Shaping a nanobody against neocarzinostatin

Our target was neocarzinostatin from Micromonospora, a member of a bacterial protein family known for carrying enediyne chromophores. The site in question was a stretch of strands with its neighbouring loops, and the binder was a nanobody of 113 residues. Every structure and binding effect you will meet here came from computation alone, without measurement.

The target sequence: MPAIGIAAVATLGLTAAASAPAAAGPEMGLGAAPSVTVTPSADLVDGQVVTVRASGLRPSTVYHIGECAIVGADLPCNGAETVHVEATASGTLSTNLTVRLVYQGTLGPDGTPWGTVDCGKVPCGIGMFNDLGEGAGTDIFFK

The starting nanobody: QVQLQESGGGLVQPGGSLRLSCAASGTTGVPFYMGWYRQAPGKERELVASITSSGRTYYAESVEGRFTISRDNVKNTLYLQMNSLKPEDTAMYYCRDLVTGSWGQGTQVTVSS

The two are predicted to dock like this:
Amino acid sequence: MPAIGIAAVATLGLTAAASAPAAAGPEMGLGAAPSVTVTPSADLVDGQVVTVRASGLRPSTVYHIGECAIVGADLPCNGAETVHVEATASGTLSTNLTVRLVYQGTLGPDGTPWGTVDCGKVPCGIGMFNDLGEGAGTDIFFK
Amino acid sequence: QVQLQESGGGLVQPGGSLRLSCAASGTTGVPFYMGWYRQAPGKERELVASITSSGRTYYAESVEGRFTISRDNVKNTLYLQMNSLKPEDTAMYYCRDLVTGSWGQGTQVTVSS
Repeated sequence: MPAIGIAAVATLGLTAAASAPAAAGPEMGLGAAPSVTVTPSADLVDGQVVTVRASGLRPSTVYHIGECAIVGADLPCNGAETVHVEATASGTLSTNLTVRLVYQGTLGPDGTPWGTVDCGKVPCGIGMFNDLGEGAGTDIFFK
Repeated sequence: QVQLQESGGGLVQPGGSLRLSCAASGTTGVPFYMGWYRQAPGKERELVASITSSGRTYYAESVEGRFTISRDNVKNTLYLQMNSLKPEDTAMYYCRDLVTGSWGQGTQVTVSS
């Protein structure tokens, strides 16, 4: 059975309750997890530029930052608007990102086509990750 | 690379509970998206539940309300609490890093009828 439509339900039900925000990122065994904030994160319109800020990242490491949804087993991201930013030596970054209400989702670094993501029908967020699979994410909400 | 090791499987009666664990090693960072999959004999692997580092979750319809996914980002450990188990839940359960595509080796869950 397709689990695709259920991704929205799962994400809405548990995001706040299940997270302690990941401890700040890898600072040589400190156990901190990265964190990400997006400004603005709500009342968004199609094509809006948001500011993504993060800390706790692996220093001097490239992160891929993009709009993504969890749909069933897949993480379709808006590859067309994804940006690549190297974290500072202190493990921080800041970048602008364009978000779309509806986008053509892609999977993985090679950009394998997935299909249409409609953030009016499924919950979307900003994800950021490096090639080791480390990262963080936070929800965004369209009008 | 990230290495994933599942534990906690076993034999349980219908209505029983099990808690699966997946330890991630080979990195000091926090994996972004993690999930549990299962594969029953003769079937394809299917996603059971997933969770982001910020705690956003997804559950397959067949397990919603009975299974709970969680994670400890300090220990890089992923959990699946399975309650009200049914014979249909019998499968090999796999932990997966959804960003890298890495799989664990699996842990068997058997629910006797």

Residues are numbered sequentially along each chain, rather than by an antibody scheme. At the outset, the binder's CDR1 lay along target residues Gly133 to Gly137, with Val30 and Phe32 making backbone hydrogen bonds to Gly135 and Gly133. In CDR2, Arg56 formed a salt bridge with target Asp139, and in CDR3, Val99 rested against target Phe129. Each candidate was compared with the best design up to that point, which we will call the parent.

1. In comparison to the parent, the binder carrying Thr57→Asn showed essentially no change in predicted affinity. Neither threonine nor asparagine at this CDR2 position held a lasting contact with the target. The modelled pose moved, but exchanging one small polar side chain for another brought no evident benefit, and we kept the starting design.

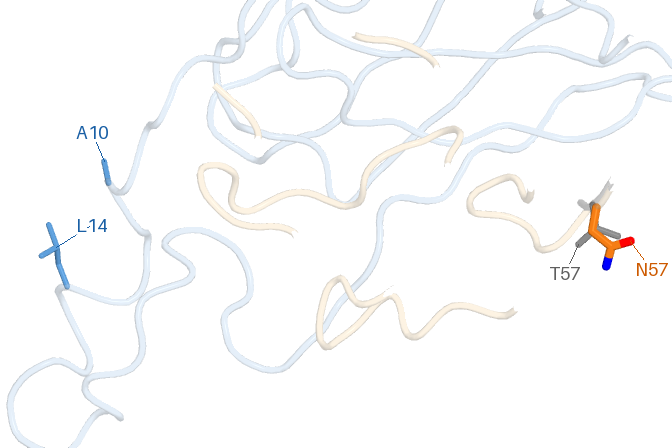
Thr57→Asn is shown with target Ala10 and Leu14, with the old side chain in gray, the new one in orange and the target's residues in blue. Dashes in these pictures mark polar contacts in a single prediction; the text follows the consensus of the predictions, so the two can differ.

2. The Pro31→Leu variant's affinity was estimated to be far higher than the parent's. Proline, in CDR1, had only grazed target Gly133 and Glu134, whereas leucine settled against both. The pose shifted, and binder Phe32, Thr52 and Arg56 gave up packing with target Gly127, Ile70 and Pro123, respectively. Leucine's longer nonpolar side chain probably covered this surface better, and removing proline may also have freed the loop's backbone. This candidate became the parent.

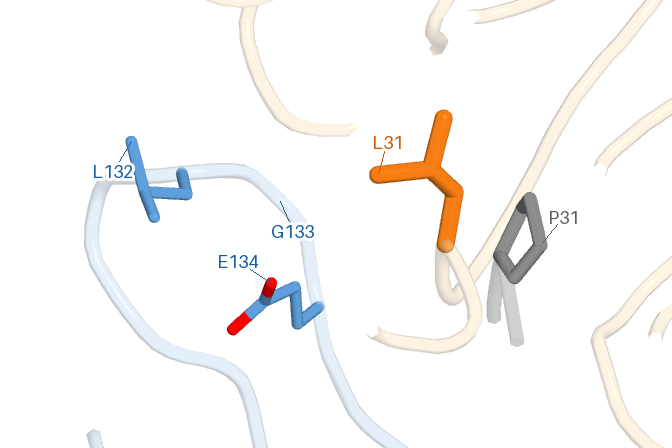
Pro31→Leu is shown beside target Leu132, Gly133 and Glu134.

3. The Thr28→Arg + Tyr33→Lys mutant was expected to bind much less avidly than the parent. Both mutations lay in CDR1. Threonine had brushed target Arg58 and Glu134, while arginine leaned on target Leu30 instead. Lysine traded the tyrosine's packing against target Ile70 and Leu75 for a hydrogen bond to the backbone of Gly72. Putting a charge where a ring had covered hydrophobic residues was a plausible cost, though we could not separate the two mutations. Neither was kept.

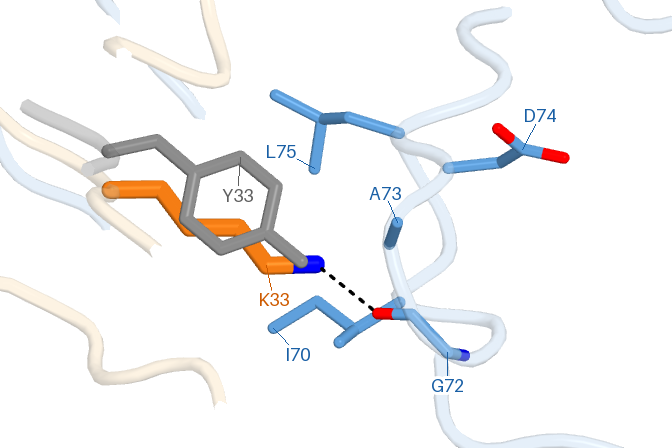
Tyr33→Lys is shown with target Ile70, Gly72, Ala73, Asp74 and Leu75.

4. After Leu31→Asn, the binder was predicted to hold the target far more loosely. Asparagine made a hydrogen bond to the backbone of target Leu132, but the packing against Gly133 and Glu134 disappeared and the pose moved. Notice that these side chains are similar in size. The comparison suggested that nonpolar contact was worth more here than a new hydrogen bond, and leucine stayed.

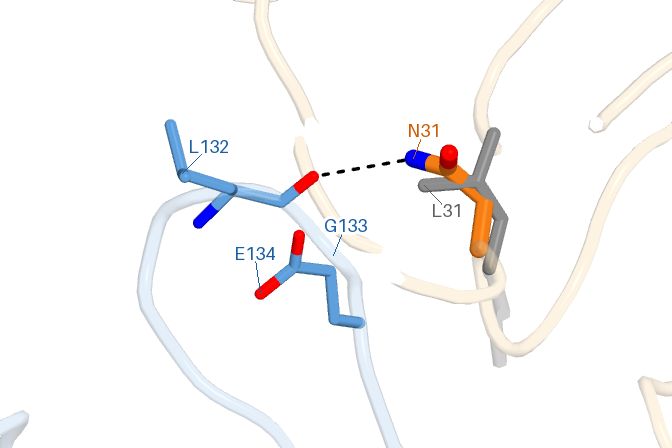
Leu31→Asn is shown next to target Leu132, Gly133 and Glu134.

5. For Gly29→Phe + Val99→Ile, the predicted outcome was a gain of affinity. In CDR1, glycine had offered a backbone hydrogen bond to target Glu134; phenylalanine instead spread across target Leu57, Arg58, Pro59 and Glu134. In CDR3, isoleucine met target Phe129 and Gly133, just as valine had. Elsewhere, binder Val30, Phe32 and Arg56 picked up contact with target Pro34, Gly127 and Ile70, respectively, while Leu31 let go of Gly133. The ring's new surface was the more visible change, but either mutation could have contributed. Both went into the new parent.

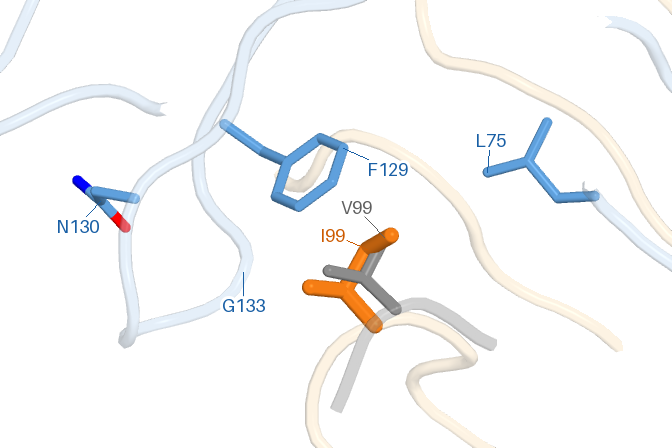
Val99→Ile is shown with target Leu75, Phe129, Asn130 and Gly133.

6. Leu98→Phe, applied to this parent, yielded a looser binder in the prediction. The CDR3 leucine had made no persistent contact with the target, and the larger ring only just reached target Ala73. Binder Tyr58 lost its own contact with that alanine, while Phe32 gained one with target Leu75. The added bulk may have disturbed its neighbours, although these small exchanges did not clearly explain the loss. We retained Leu98.

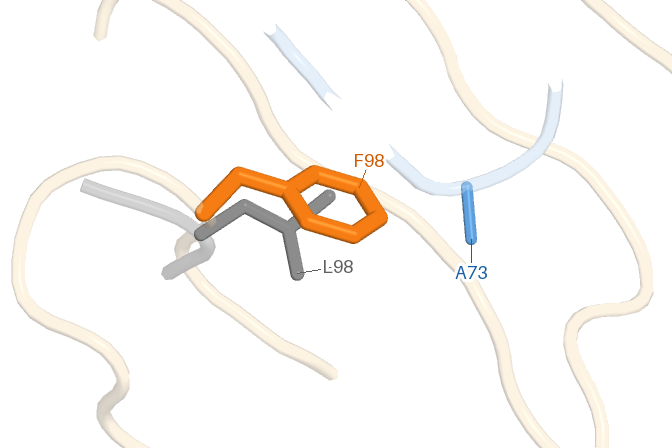
Leu98→Phe is shown near target Ala73.

7. Against the parent, the binder carrying Tyr58→Leu + Ile99→Val showed a large loss of computed affinity. The CDR2 tyrosine had lain against target Gly72 and Ala73, and leucine kept only Gly72. Valine still met target Phe129 and Gly133. Binder Phe32 and Arg56 lost touch with target Gly127 and Ile70, while Leu31 regained Gly133. A flat ring may have suited the small residues of that target loop better than a branched chain, but the shortening at position 99 could also have mattered. The parent stood.

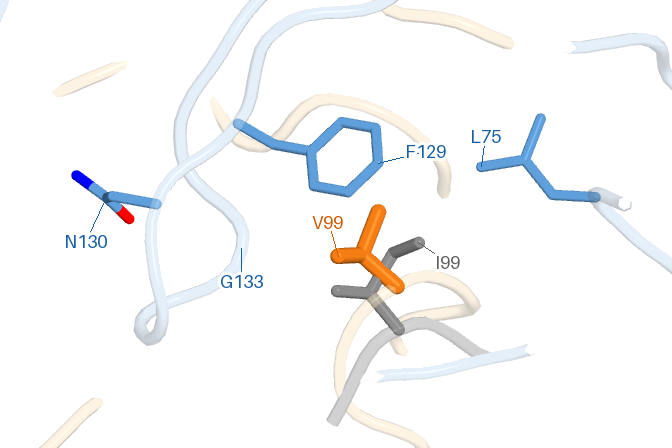
Ile99→Val is shown with target Leu75, Phe129, Asn130 and Gly133.

8. The affinity of the Phe29→Ala + Ser53→Leu variant was estimated to be far below the parent's. This binder could not be placed reliably on the target, so we had only the old contacts to reason from. Alanine removed the ring that had covered target Leu57, Arg58, Pro59 and Glu134. Leucine added bulk in CDR2, where serine had skimmed target Gly135 to Gly137. Since earlier designs had docked with just a glycine at position 29, crowding at position 53 was a reasonable suspicion, though an untested one. We dropped both mutations.

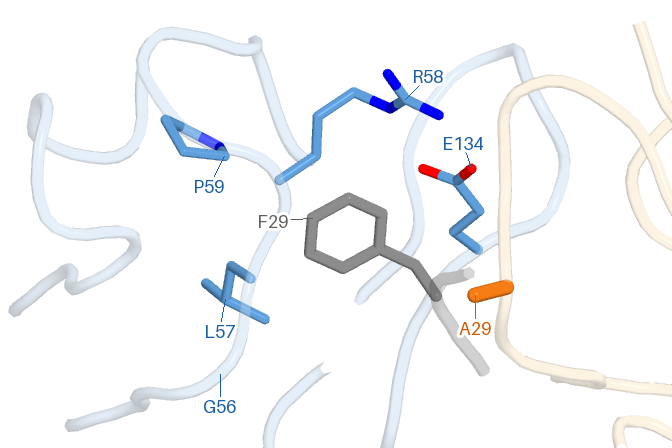
Phe29→Ala, with the variant laid onto the parent's pose, is shown with target Gly56, Leu57, Arg58, Pro59 and Glu134.

9. The Leu31→Ser mutant was predicted to bind less avidly than the parent. Leucine had rested against target Glu134, whereas serine made only glancing contact with Gly133, Glu134 and Gly135. Remember that glutamate has a hydrocarbon stem beneath its charge. Leucine could presumably cover that stem in a way that proline, asparagine and serine could not, and it remained in place.

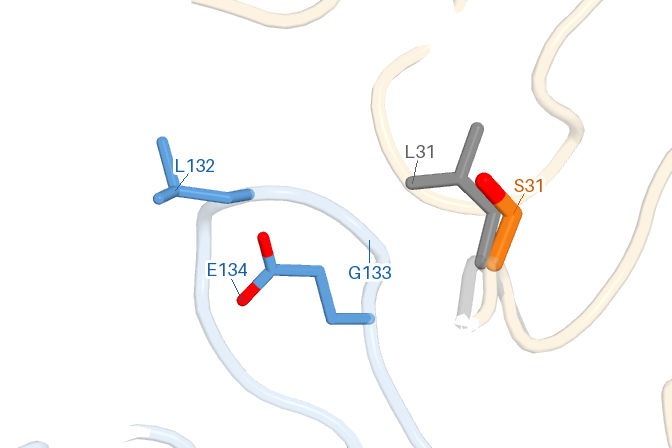
Leu31→Ser is shown beside target Leu132, Gly133 and Glu134.

10. After Leu31→Ile + Phe32→Arg, the modelled binding was much weaker. No dependable arrangement of the complex emerged. In the parent, Leu31 had met target Glu134, and Phe32 had covered target Gly127, Phe129, Gly135 and Ala136 while its backbone bonded to Gly133. Arginine would bring a charge into that largely nonpolar patch, and isoleucine would move a branch closer to the binder's backbone. The first seemed the harsher change, but this pair could not settle the matter, and neither was carried forward.

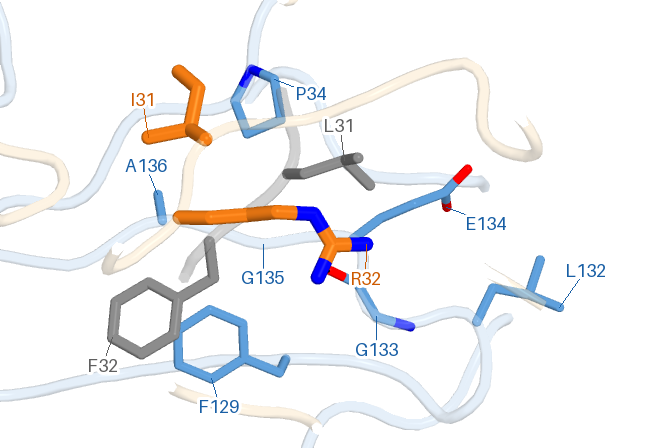
Leu31→Ile + Phe32→Arg is shown with target Pro34, Phe129 and Leu132 through Ala136.

11. For Phe32→Gln, the prediction was a steep loss of affinity. Again the binder found no trustworthy placement, and this time a single mutation was enough. Glutamine could in principle have made the same backbone hydrogen bond to target Gly133, so the side chain was the likely issue. Glycine and alanine leave a strand's surface open for a broad ring to lie on, and a flexible polar amide was probably a poor substitute. We kept Phe32.

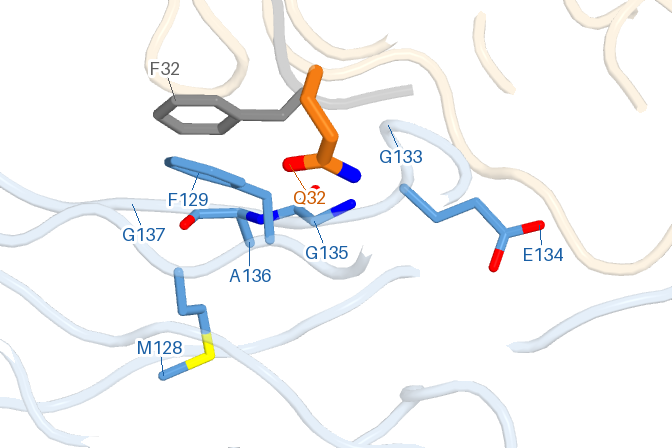
Phe32→Gln, with the variant laid onto the parent's pose, is shown with target Met128, Phe129 and Gly133 through Gly137.

12. Val30→Ser + Tyr58→Lys yielded a far looser binder by computation. It too lacked a credible docked structure. Valine had pressed against target Pro34 while its backbone bonded to Gly135, and tyrosine had covered target Gly72 and Ala73. The mutations put polar or charged groups at both of these nonpolar contacts, and serine also favors an extended backbone less than valine does. We could not apportion the loss, and the parent was unchanged.

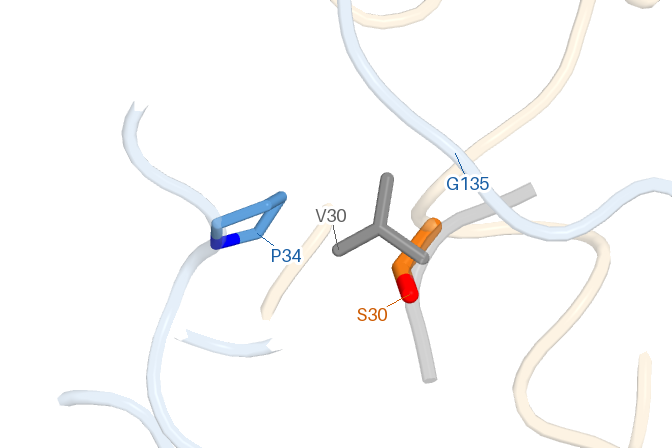
Val30→Ser, with the variant laid onto the parent's pose, is shown with target Pro34 and Gly135.

13. In comparison to the parent, the binder carrying Ser54→His showed a gain in predicted affinity. The CDR2 serine had scarcely reached target Gly137. Histidine lay against Gly137 and Thr138 and made a hydrogen bond to Asp139, although binder Arg56 lost its contact with target Ile70. An imidazole offers both a flat face and a hydrogen-bond donor, which apparently suited a strand that ran from glycine to an acidic residue. This candidate became the parent.

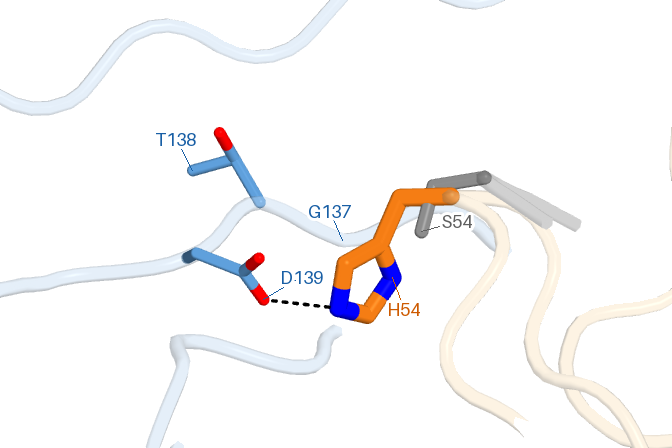
Ser54→His is shown with target Gly137, Thr138 and Asp139.

14. The Phe29→Leu + Phe32→Met variant's affinity was estimated to be lower than the parent's. Leucine kept target Arg58 and Glu134 but no longer reached Leu57. Methionine kept target Phe129, Gly135 and Ala136, along with the backbone bond to Gly133, but lost Gly127. Fresh contacts from binder Leu31, His54 and Arg56, including a hydrogen bond from His54 to the backbone of target Gly137, did not compensate. Nonpolar replacements seemed able to preserve the docking while covering less surface than the rings, though their separate costs were unknown. Both phenylalanines stayed.

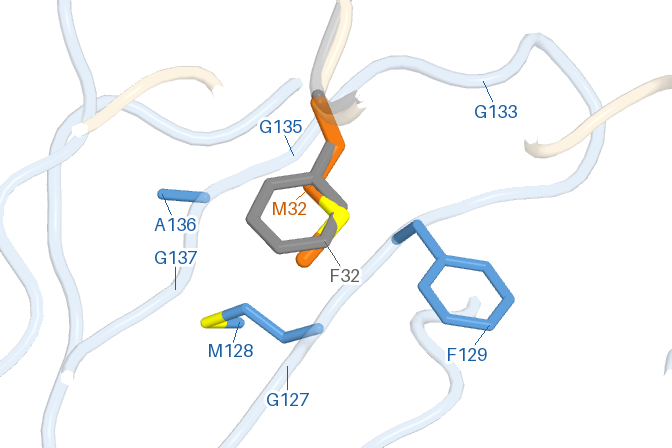
Phe32→Met, with the old binder laid onto the new pose, is shown with target Gly127, Met128, Phe129, Gly133 and Gly135 through Gly137.

15. The Tyr58→His mutant was expected to bind about as well as the parent. Histidine held on to target Gly72 but not Ala73, and binder Arg56 regained target Ile70. Leucine in candidate 7 had also lost Ala73, so that contact alone was unlikely to explain the earlier drop. A flat ring of either kind may have been sufficient here. With no gain to show, we kept tyrosine.

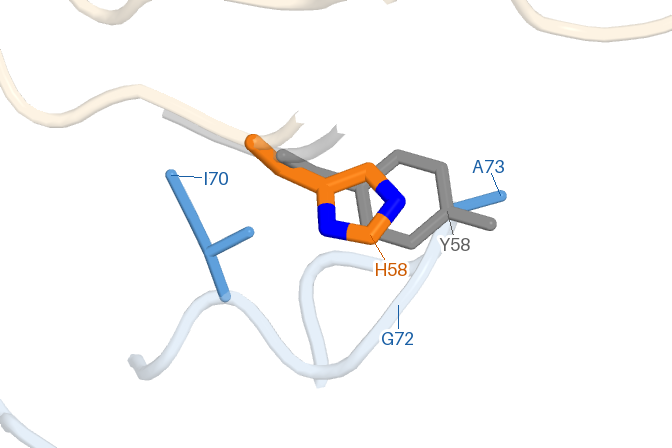
Tyr58→His is shown with target Ile70, Gly72 and Ala73.

The best design overall was therefore candidate 13, carrying Gly29→Phe + Pro31→Leu + Ser54→His + Val99→Ile. Its predicted binding was far better than that of the starting nanobody, and its interface was modelled with confidence.

The final sequence: QVQLQESGGGLVQPGGSLRLSCAASGTTFVLFYMGWYRQAPGKERELVASITSHGRTYYAESVEGRFTISRDNVKNTLYLQMNSLKPEDTAMYYCRDLITGSWGQGTQVTVSS

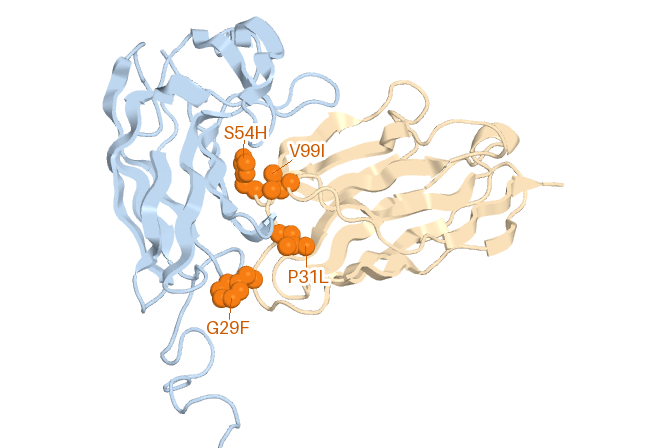
The whole final complex is shown with the target in pale blue, the binder in pale orange and the side chains that differ from the start as orange spheres.

So what did this target want from a binder? Above all, the predictions favored a hydrophobic CDR1 fastened to the target strand by backbone hydrogen bonds from positions 30 and 32. They favored phenylalanine at binder position 32, over target Gly127, Phe129, Gly135 and Ala136, and leucine at 31, against target Glu134. Binder Phe29 beside target Leu57 and Arg58, Val30 on target Pro34, Tyr33 on target Leu75 and Ile99 on target Phe129 completed the nonpolar surface, though these were only tested in pairs.

In CDR2, the predictions favored histidine at 54, able both to lie on the strand and to bond to target Asp139, and they accepted tyrosine or histidine at 58. Binder Arg56, bridging to target Asp139, and Thr27, bonded to target Glu134, were present in both the first and final designs but never varied. The clearest things to avoid were polar side chains at binder positions 31 and 32 and a bulky ring at 98. More tentatively, the predictions argued against lysine at 33 or 58, serine at 30, leucine at 53 and smaller replacements for the CDR1 phenylalanines.